# Replacements in a minibinder against a bacterial GIY-YIG protein

The starting design is a helical, 63-residue minibinder modelled against a bacterial GIY-YIG domain-containing protein.

Target: MGARNYYVYLLTNKGNTVTYAGVTNDLARRIYEHKNKLIEGFTSKYNVNKLVYFEECNDINAAISREKQIKGGSRQDKINLINSSNPDWKDLSGDWD

Starting design: MTKLEEIKREFAEAEGVSYEKFDKALEKVLKKKGIKKKKSYEEYVKYIEKQILKYSDEILNSI

Predicted structure:
């Protein structure tokens, strides 16, 4: 079924020192692209490709607004969000191939 | 725009903070830690990149 699901996600680097927020309609493909440096920019430059948080949403406008809210939050807000579901900061895509 | 300004803007954009706030926070942290002299602008830029990555929590938590 072609459900119109959107994902708001946070990436970090190996050292957990920076974060990157994004939105996509295909989380597995987007993470593959990040990990293989197929997306030019900040994440490829600084190896920001560890998936530490995501949430699903069925409305594109809500997803875009949520991504902006997360991106504009404080560093502590982002840490709290990640810690709420992934306190060990594990790569949530670790078995996605 | 200078190379250093570009790098600072990239980190500020990624973290969703204003460039002005990020730049001021970075300056305060660098002053506290002590800035080492480098023999070229290019080496200084690489040094600052490393300091941003090393002290990102301190920089961003002060904003």

On binder helix 1, Phe11 rests against target Val18, Phe42 and Tyr46, and Ala14 against Phe42. Binder Glu10 pairs with target Lys45, while binder Glu15 engages target Thr19 and Lys78. On helix 3, Glu49 hydrogen-bonds to target Tyr46, Leu53 and Ser56 meet target Thr17, and Asp57 and Leu60 meet target Arg75.

All structures and binding outcomes here are in silico predictions, not measurements. Each mutant is compared with its parent, the best design so far.

## E10D/E15F/N61D

Carrying E10D/E15F/N61D, the modelled complex appears less stable than the parent's. Phenylalanine cannot reproduce Glu15's side-chain bonds to target Thr19 and Lys78, and Asp10 has less reach toward target Lys45; binder Asn61 is peripheral. The mutant has no reliable pose, and no single replacement can be blamed.

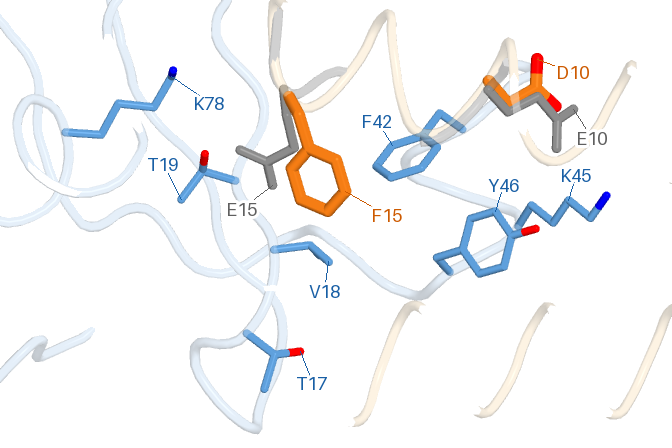
E15F and E10D near target Thr19, Lys45 and Lys78, with old side chains gray, new ones orange and target residues blue. Throughout, dashed lines are the polar contacts of just the one model drawn; the text follows the consensus of the predictions, so the two can differ.

## G16Q/N61E

Introduced into the binder, G16Q/N61E leaves predicted affinity about the same, and the parent stays. Gly16 only grazes target Lys71 and Gly72, as Asn61 does target Arg75 and Gln76. There may be little to lose, though the new contacts are uncertain.

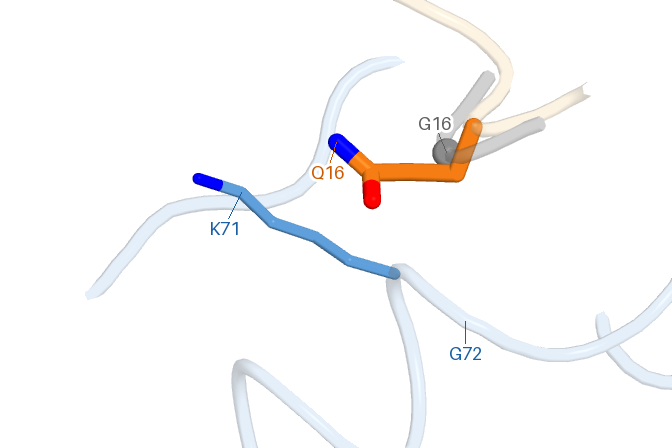
G16Q beside target Lys71 and Gly72.

## E49D

Predicted binding under E49D is impaired. Glu49 both hydrogen-bonds to target Tyr46 and lies against it. Aspartate keeps the charge but is one methylene shorter, so reach may matter, although no dependable pose confirms this.

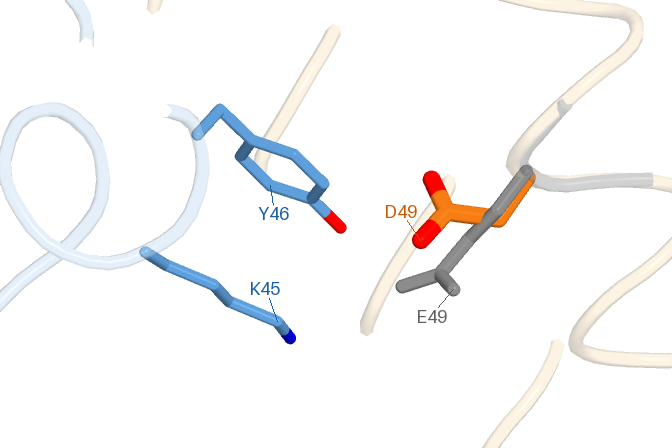
E49D laid onto the parent's pose, with target Lys45 and Tyr46.

## D57E

With D57E, the computed complex appears less stable. Asp57 forms a salt bridge with target Arg75. The glutamate's placement is unresolved, but since charge is unchanged, its extra length may fit poorly.

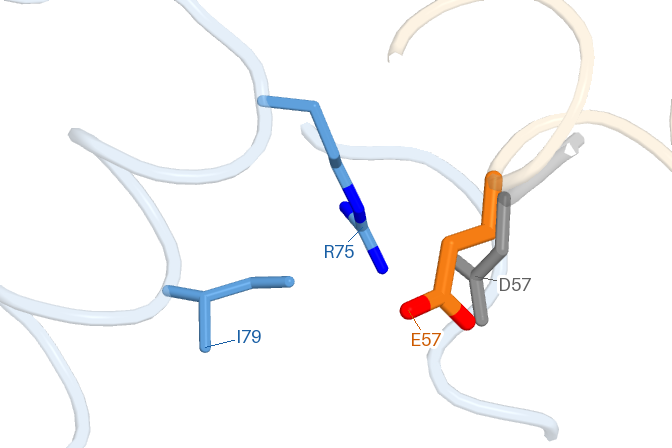
D57E with target Arg75 and Ile79.

## I7F

I7F compromises the expected affinity. Ile7 only brushes target Lys45 and Tyr46. An aromatic ring might crowd this edge or disturb the binder's own packing; the model is too uncertain to say.

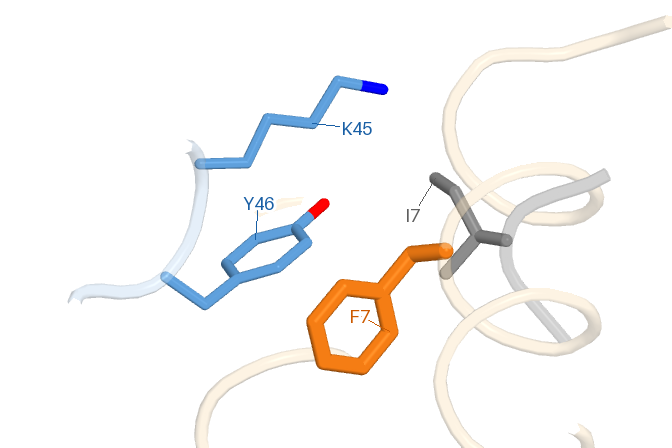
I7F near target Lys45 and Tyr46.

## E15Q

Predicted binding under E15Q is improved. Gln15 gives up the salt bridge to target Lys78 but keeps its backbone hydrogen bond to that residue, along with its bonds to the side chain and backbone of target Thr19. Both Gln15 and binder Leu53 now pack against target Val18. A neutral amide probably costs less to bury beside valine than a carboxylate does. This mutant becomes the parent.

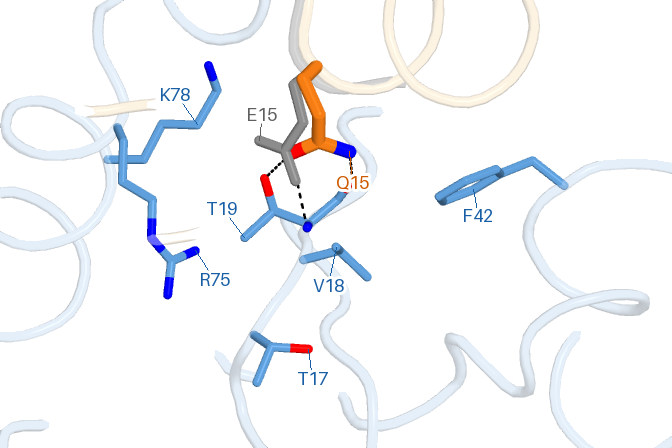
E15Q among target Val18, Thr19 and Lys78.

## L53I/S56Q

Carrying L53I/S56Q, the modelled complex appears far less stable. In the parent, Leu53 lies against target Val18 and Ser56 against target Thr17. Isoleucine branches closer to the backbone and glutamine is bulkier, so either could spoil this fit, but no trustworthy pose emerges.

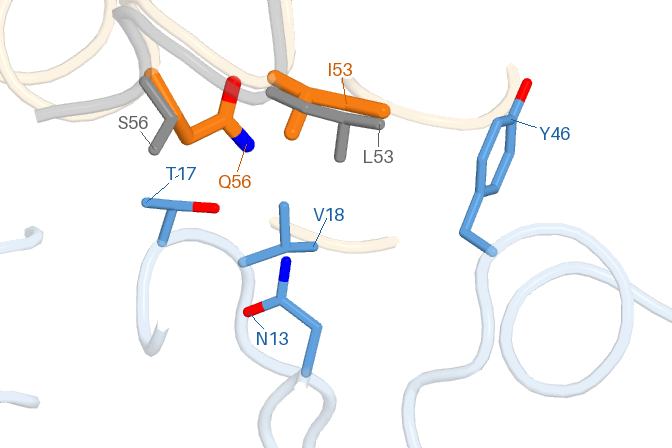
L53I and S56Q with target Thr17, Val18 and Tyr46.

## E13V/A14G

E13V/A14G gives a severely compromised predicted affinity. Valine cannot keep the parent's salt bridge from Glu13 to target Lys71, and glycine removes the methyl resting on target Phe42. Both may also weaken the helix; the new arrangement is undetermined.

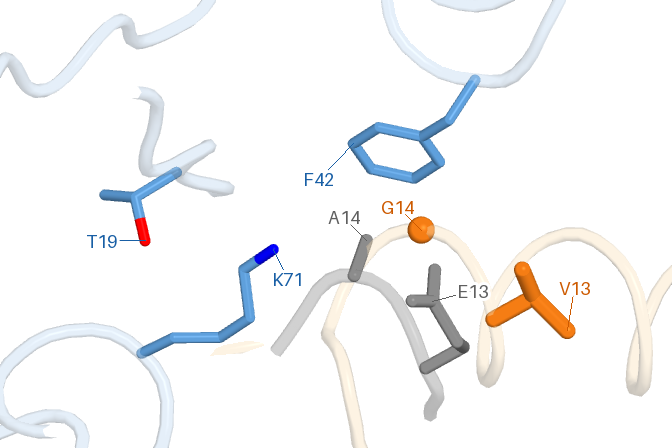
A14G and E13V with target Thr19, Phe42 and Lys71.

## Q15E/K33Y/Y47K

Binding under Q15E/K33Y/Y47K is predicted to be greatly impaired. Binder Lys33 and Tyr47 have no lasting target contacts, whereas Q15E returns a charge beside target Val18. That reversal is a plausible cause, but it is not isolated here and the pose is unreliable.

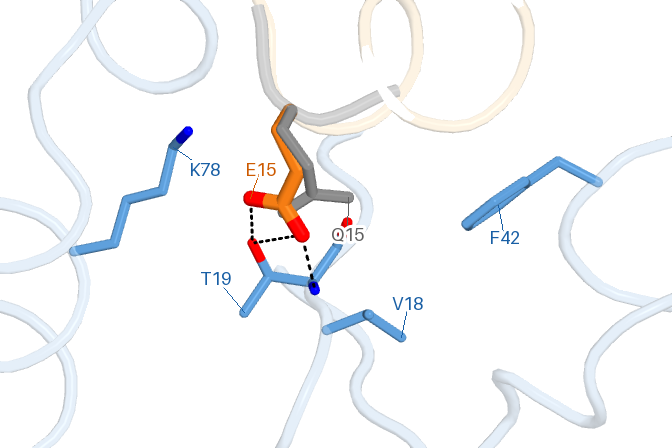
Q15E near target Val18, Thr19 and Lys78.

## S56Q/N61D

With S56Q/N61D, the computed complex appears much less stable and cannot be placed with confidence. Ser56 sits against target Thr17, while Asn61 merely skims target Arg75. A second large loss involving Gln56 suggests there is little room at that position.

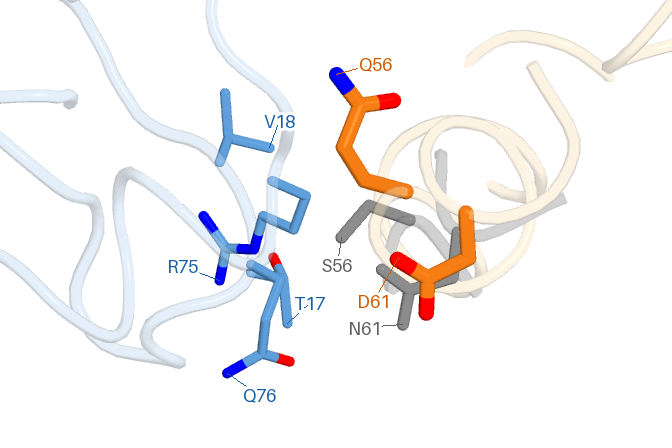
S56Q and N61D with target Thr17, Arg75 and Gln76.

## S56A

Introduced alone, S56A improves the predicted affinity. Serine's hydrogen bond to the backbone of target Thr17 disappears, yet alanine still packs against that residue. A small, helix-favoring side chain seems worth more here than a hydroxyl that must shed water to bond. Ala56 is carried forward.

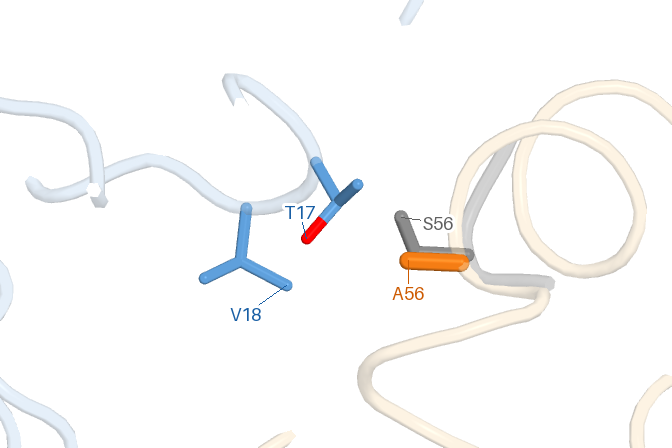
S56A beside target Thr17 and Val18.

## E10D/E20K/Y47L

Modelled binding under E10D/E20K/Y47L is improved. Glu10 packs against target Phe42 and pairs with target Lys45, whereas Asp10 only grazes Phe42. Binder positions 20 and 47 have no persistent target contact before or after. The contacts do not explain the gain, and all three replacements join the parent.

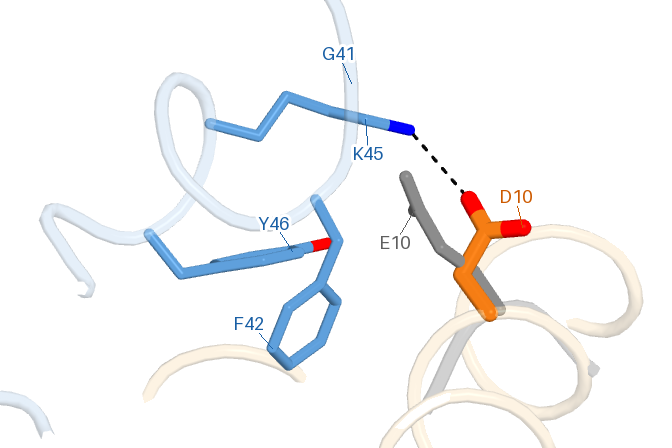
E10D near target Phe42 and Lys45.

## Q15E

Carrying Q15E, the predicted complex appears far less stable than the parent's, with no well-defined pose. This time the reversal is isolated. Since the two side chains are similar in size, charge is the likely problem beside target Val18 and Thr19, despite nearby target Lys78.

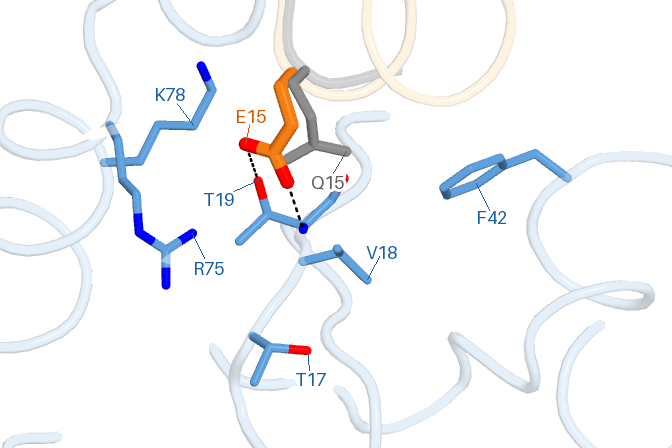
Q15E among target Val18, Thr19, Arg75 and Lys78.

## E13Y/G16Y/E49W

E13Y/G16Y/E49W sharply compromises the expected affinity. Two tyrosines replace residues that lightly touch target Lys71, and tryptophan removes the carboxylate bonded to target Tyr46. Crowding or the lost bond could be responsible, but the new contacts are unknown.

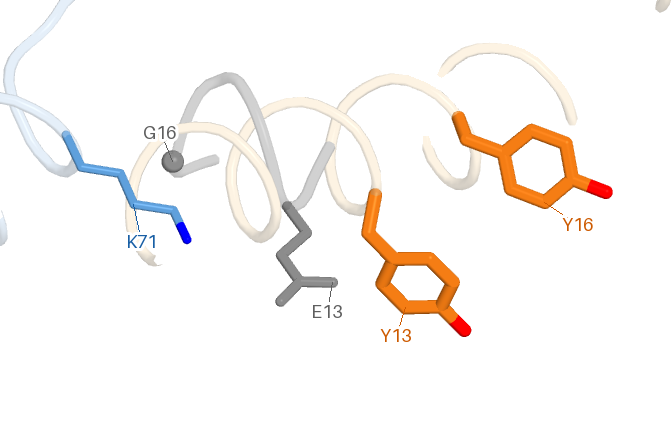
E13Y and G16Y laid onto the parent's pose, beside target Lys71.

## G16D/A56S

Predicted binding under G16D/A56S is strongly impaired, and the pose is uncertain. Ser56 restores the less favored hydroxyl beside target Thr17. Asp16 may also strain the binder loop near target Lys71 and Gly72, since glycine allows backbone angles that other residues resist.

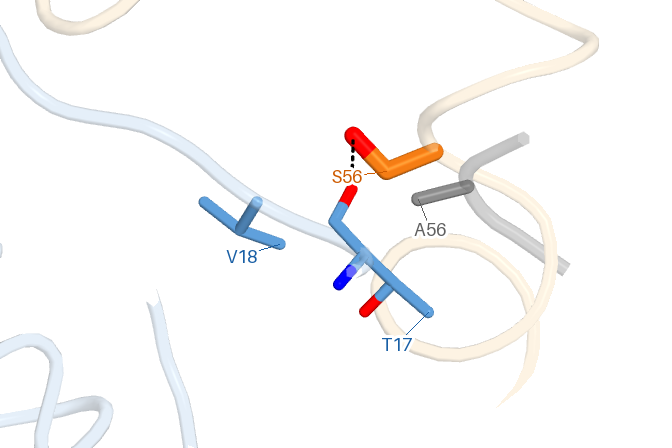
A56S with target Thr17 and Val18.

## E13D/L26S

With E13D/L26S, the modelled complex appears more stable. Where Glu13 scarcely reaches target Lys71, Asp13 hydrogen-bonds to it through the binder backbone. Binder Asp57 also trades its salt bridge with target Arg75 for packing and a backbone-to-backbone bond with target Thr17. Position 26 makes no steady contact but could act through the fold, so credit cannot be assigned. Both replacements are kept.

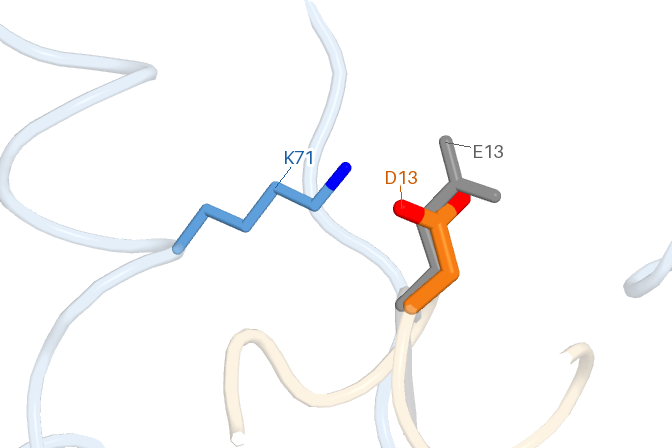
E13D beside target Lys71.

## G34P/E43A

Introduced together, G34P/E43A improves the computed affinity. Neither position holds a target contact before or after, so contacts offer no explanation. Proline might stiffen the loop, and alanine might steady helix 3. Both enter the parent.

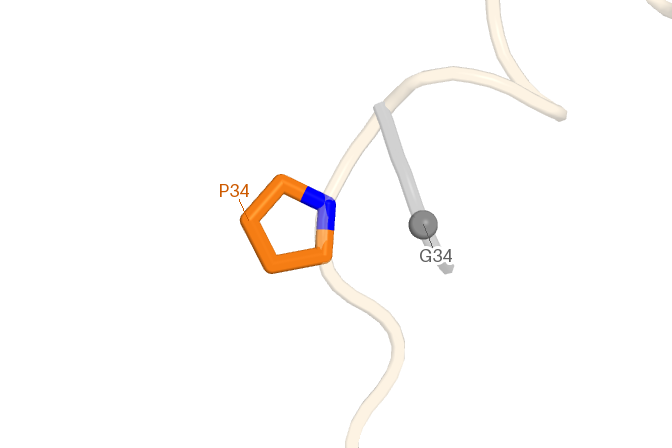
G34P, with no target residue close enough to draw.

## E49G/L53G

Binding under E49G/L53G is predicted to be greatly impaired. In this parent, Glu49 engages target Lys45 and Tyr46, and Leu53 covers target Val18 and Tyr46. The glycines remove both side chains and probably loosen helix 3; no credible pose results.

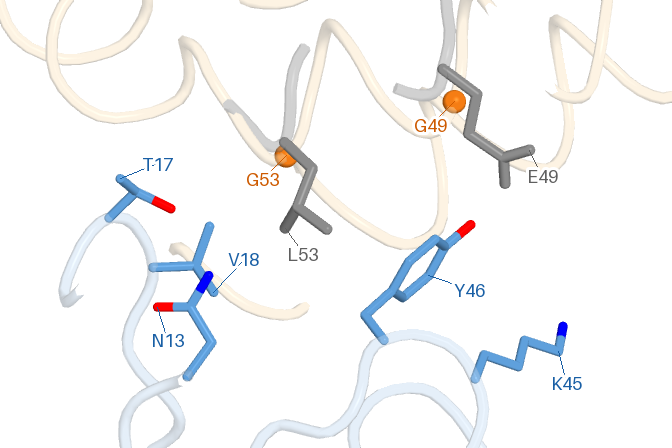
L53G and E49G with target Val18, Lys45 and Tyr46.

## The resulting design

The best design comes from the G34P/E43A step and carries E10D/E13D/E15Q/E20K/L26S/G34P/E43A/Y47L/S56A. It is predicted to bind far better than the start, with a confidently modelled interface.

Final design: MTKLEEIKRDFADAQGVSYKKFDKASEKVLKKKPIKKKKSYEAYVKLIEKQILKYADEILNSI

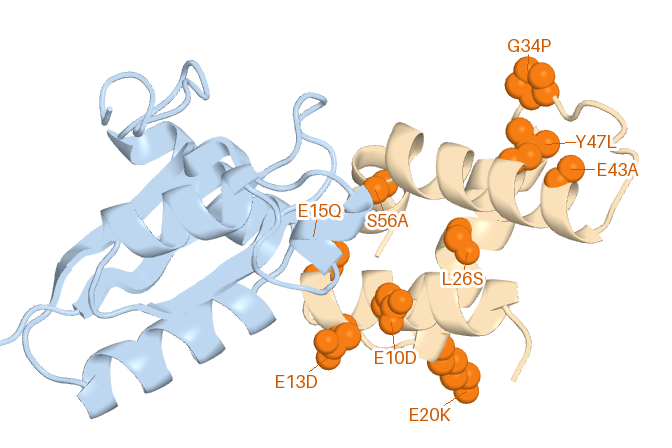
The whole final complex, with the target pale blue, the binder pale orange and side chains that differ from the start as orange spheres.

## What the predictions favor

The predictions favor nonpolar cover for target Val18, Phe42 and Tyr46, supplied by binder Phe11, Ala14 and Leu53. Binder Leu60 adds packing on target Arg75, though it and Phe11 are never varied.

The clearest binder preferences come from single replacements. Position 15 favors a neutral amide bonded to target Thr19, and position 49 favors glutamate's reach toward target Lys45 and Tyr46. Beside target Thr17, alanine is preferred to serine at 56, and aspartate to glutamate at 57. Binder Asp13 ends with both a backbone hydrogen bond and a salt bridge to target Lys71, although its benefit is not isolated.

The predictions argue against a negative charge at binder position 15 and phenylalanine at 7. Less directly, combined replacements caution against bulk at 56 and glycine at 14, 49 or 53. Several favored mutants give up a salt bridge, suggesting that close fit and well-placed hydrogen bonds matter more on this surface than pairing every charge.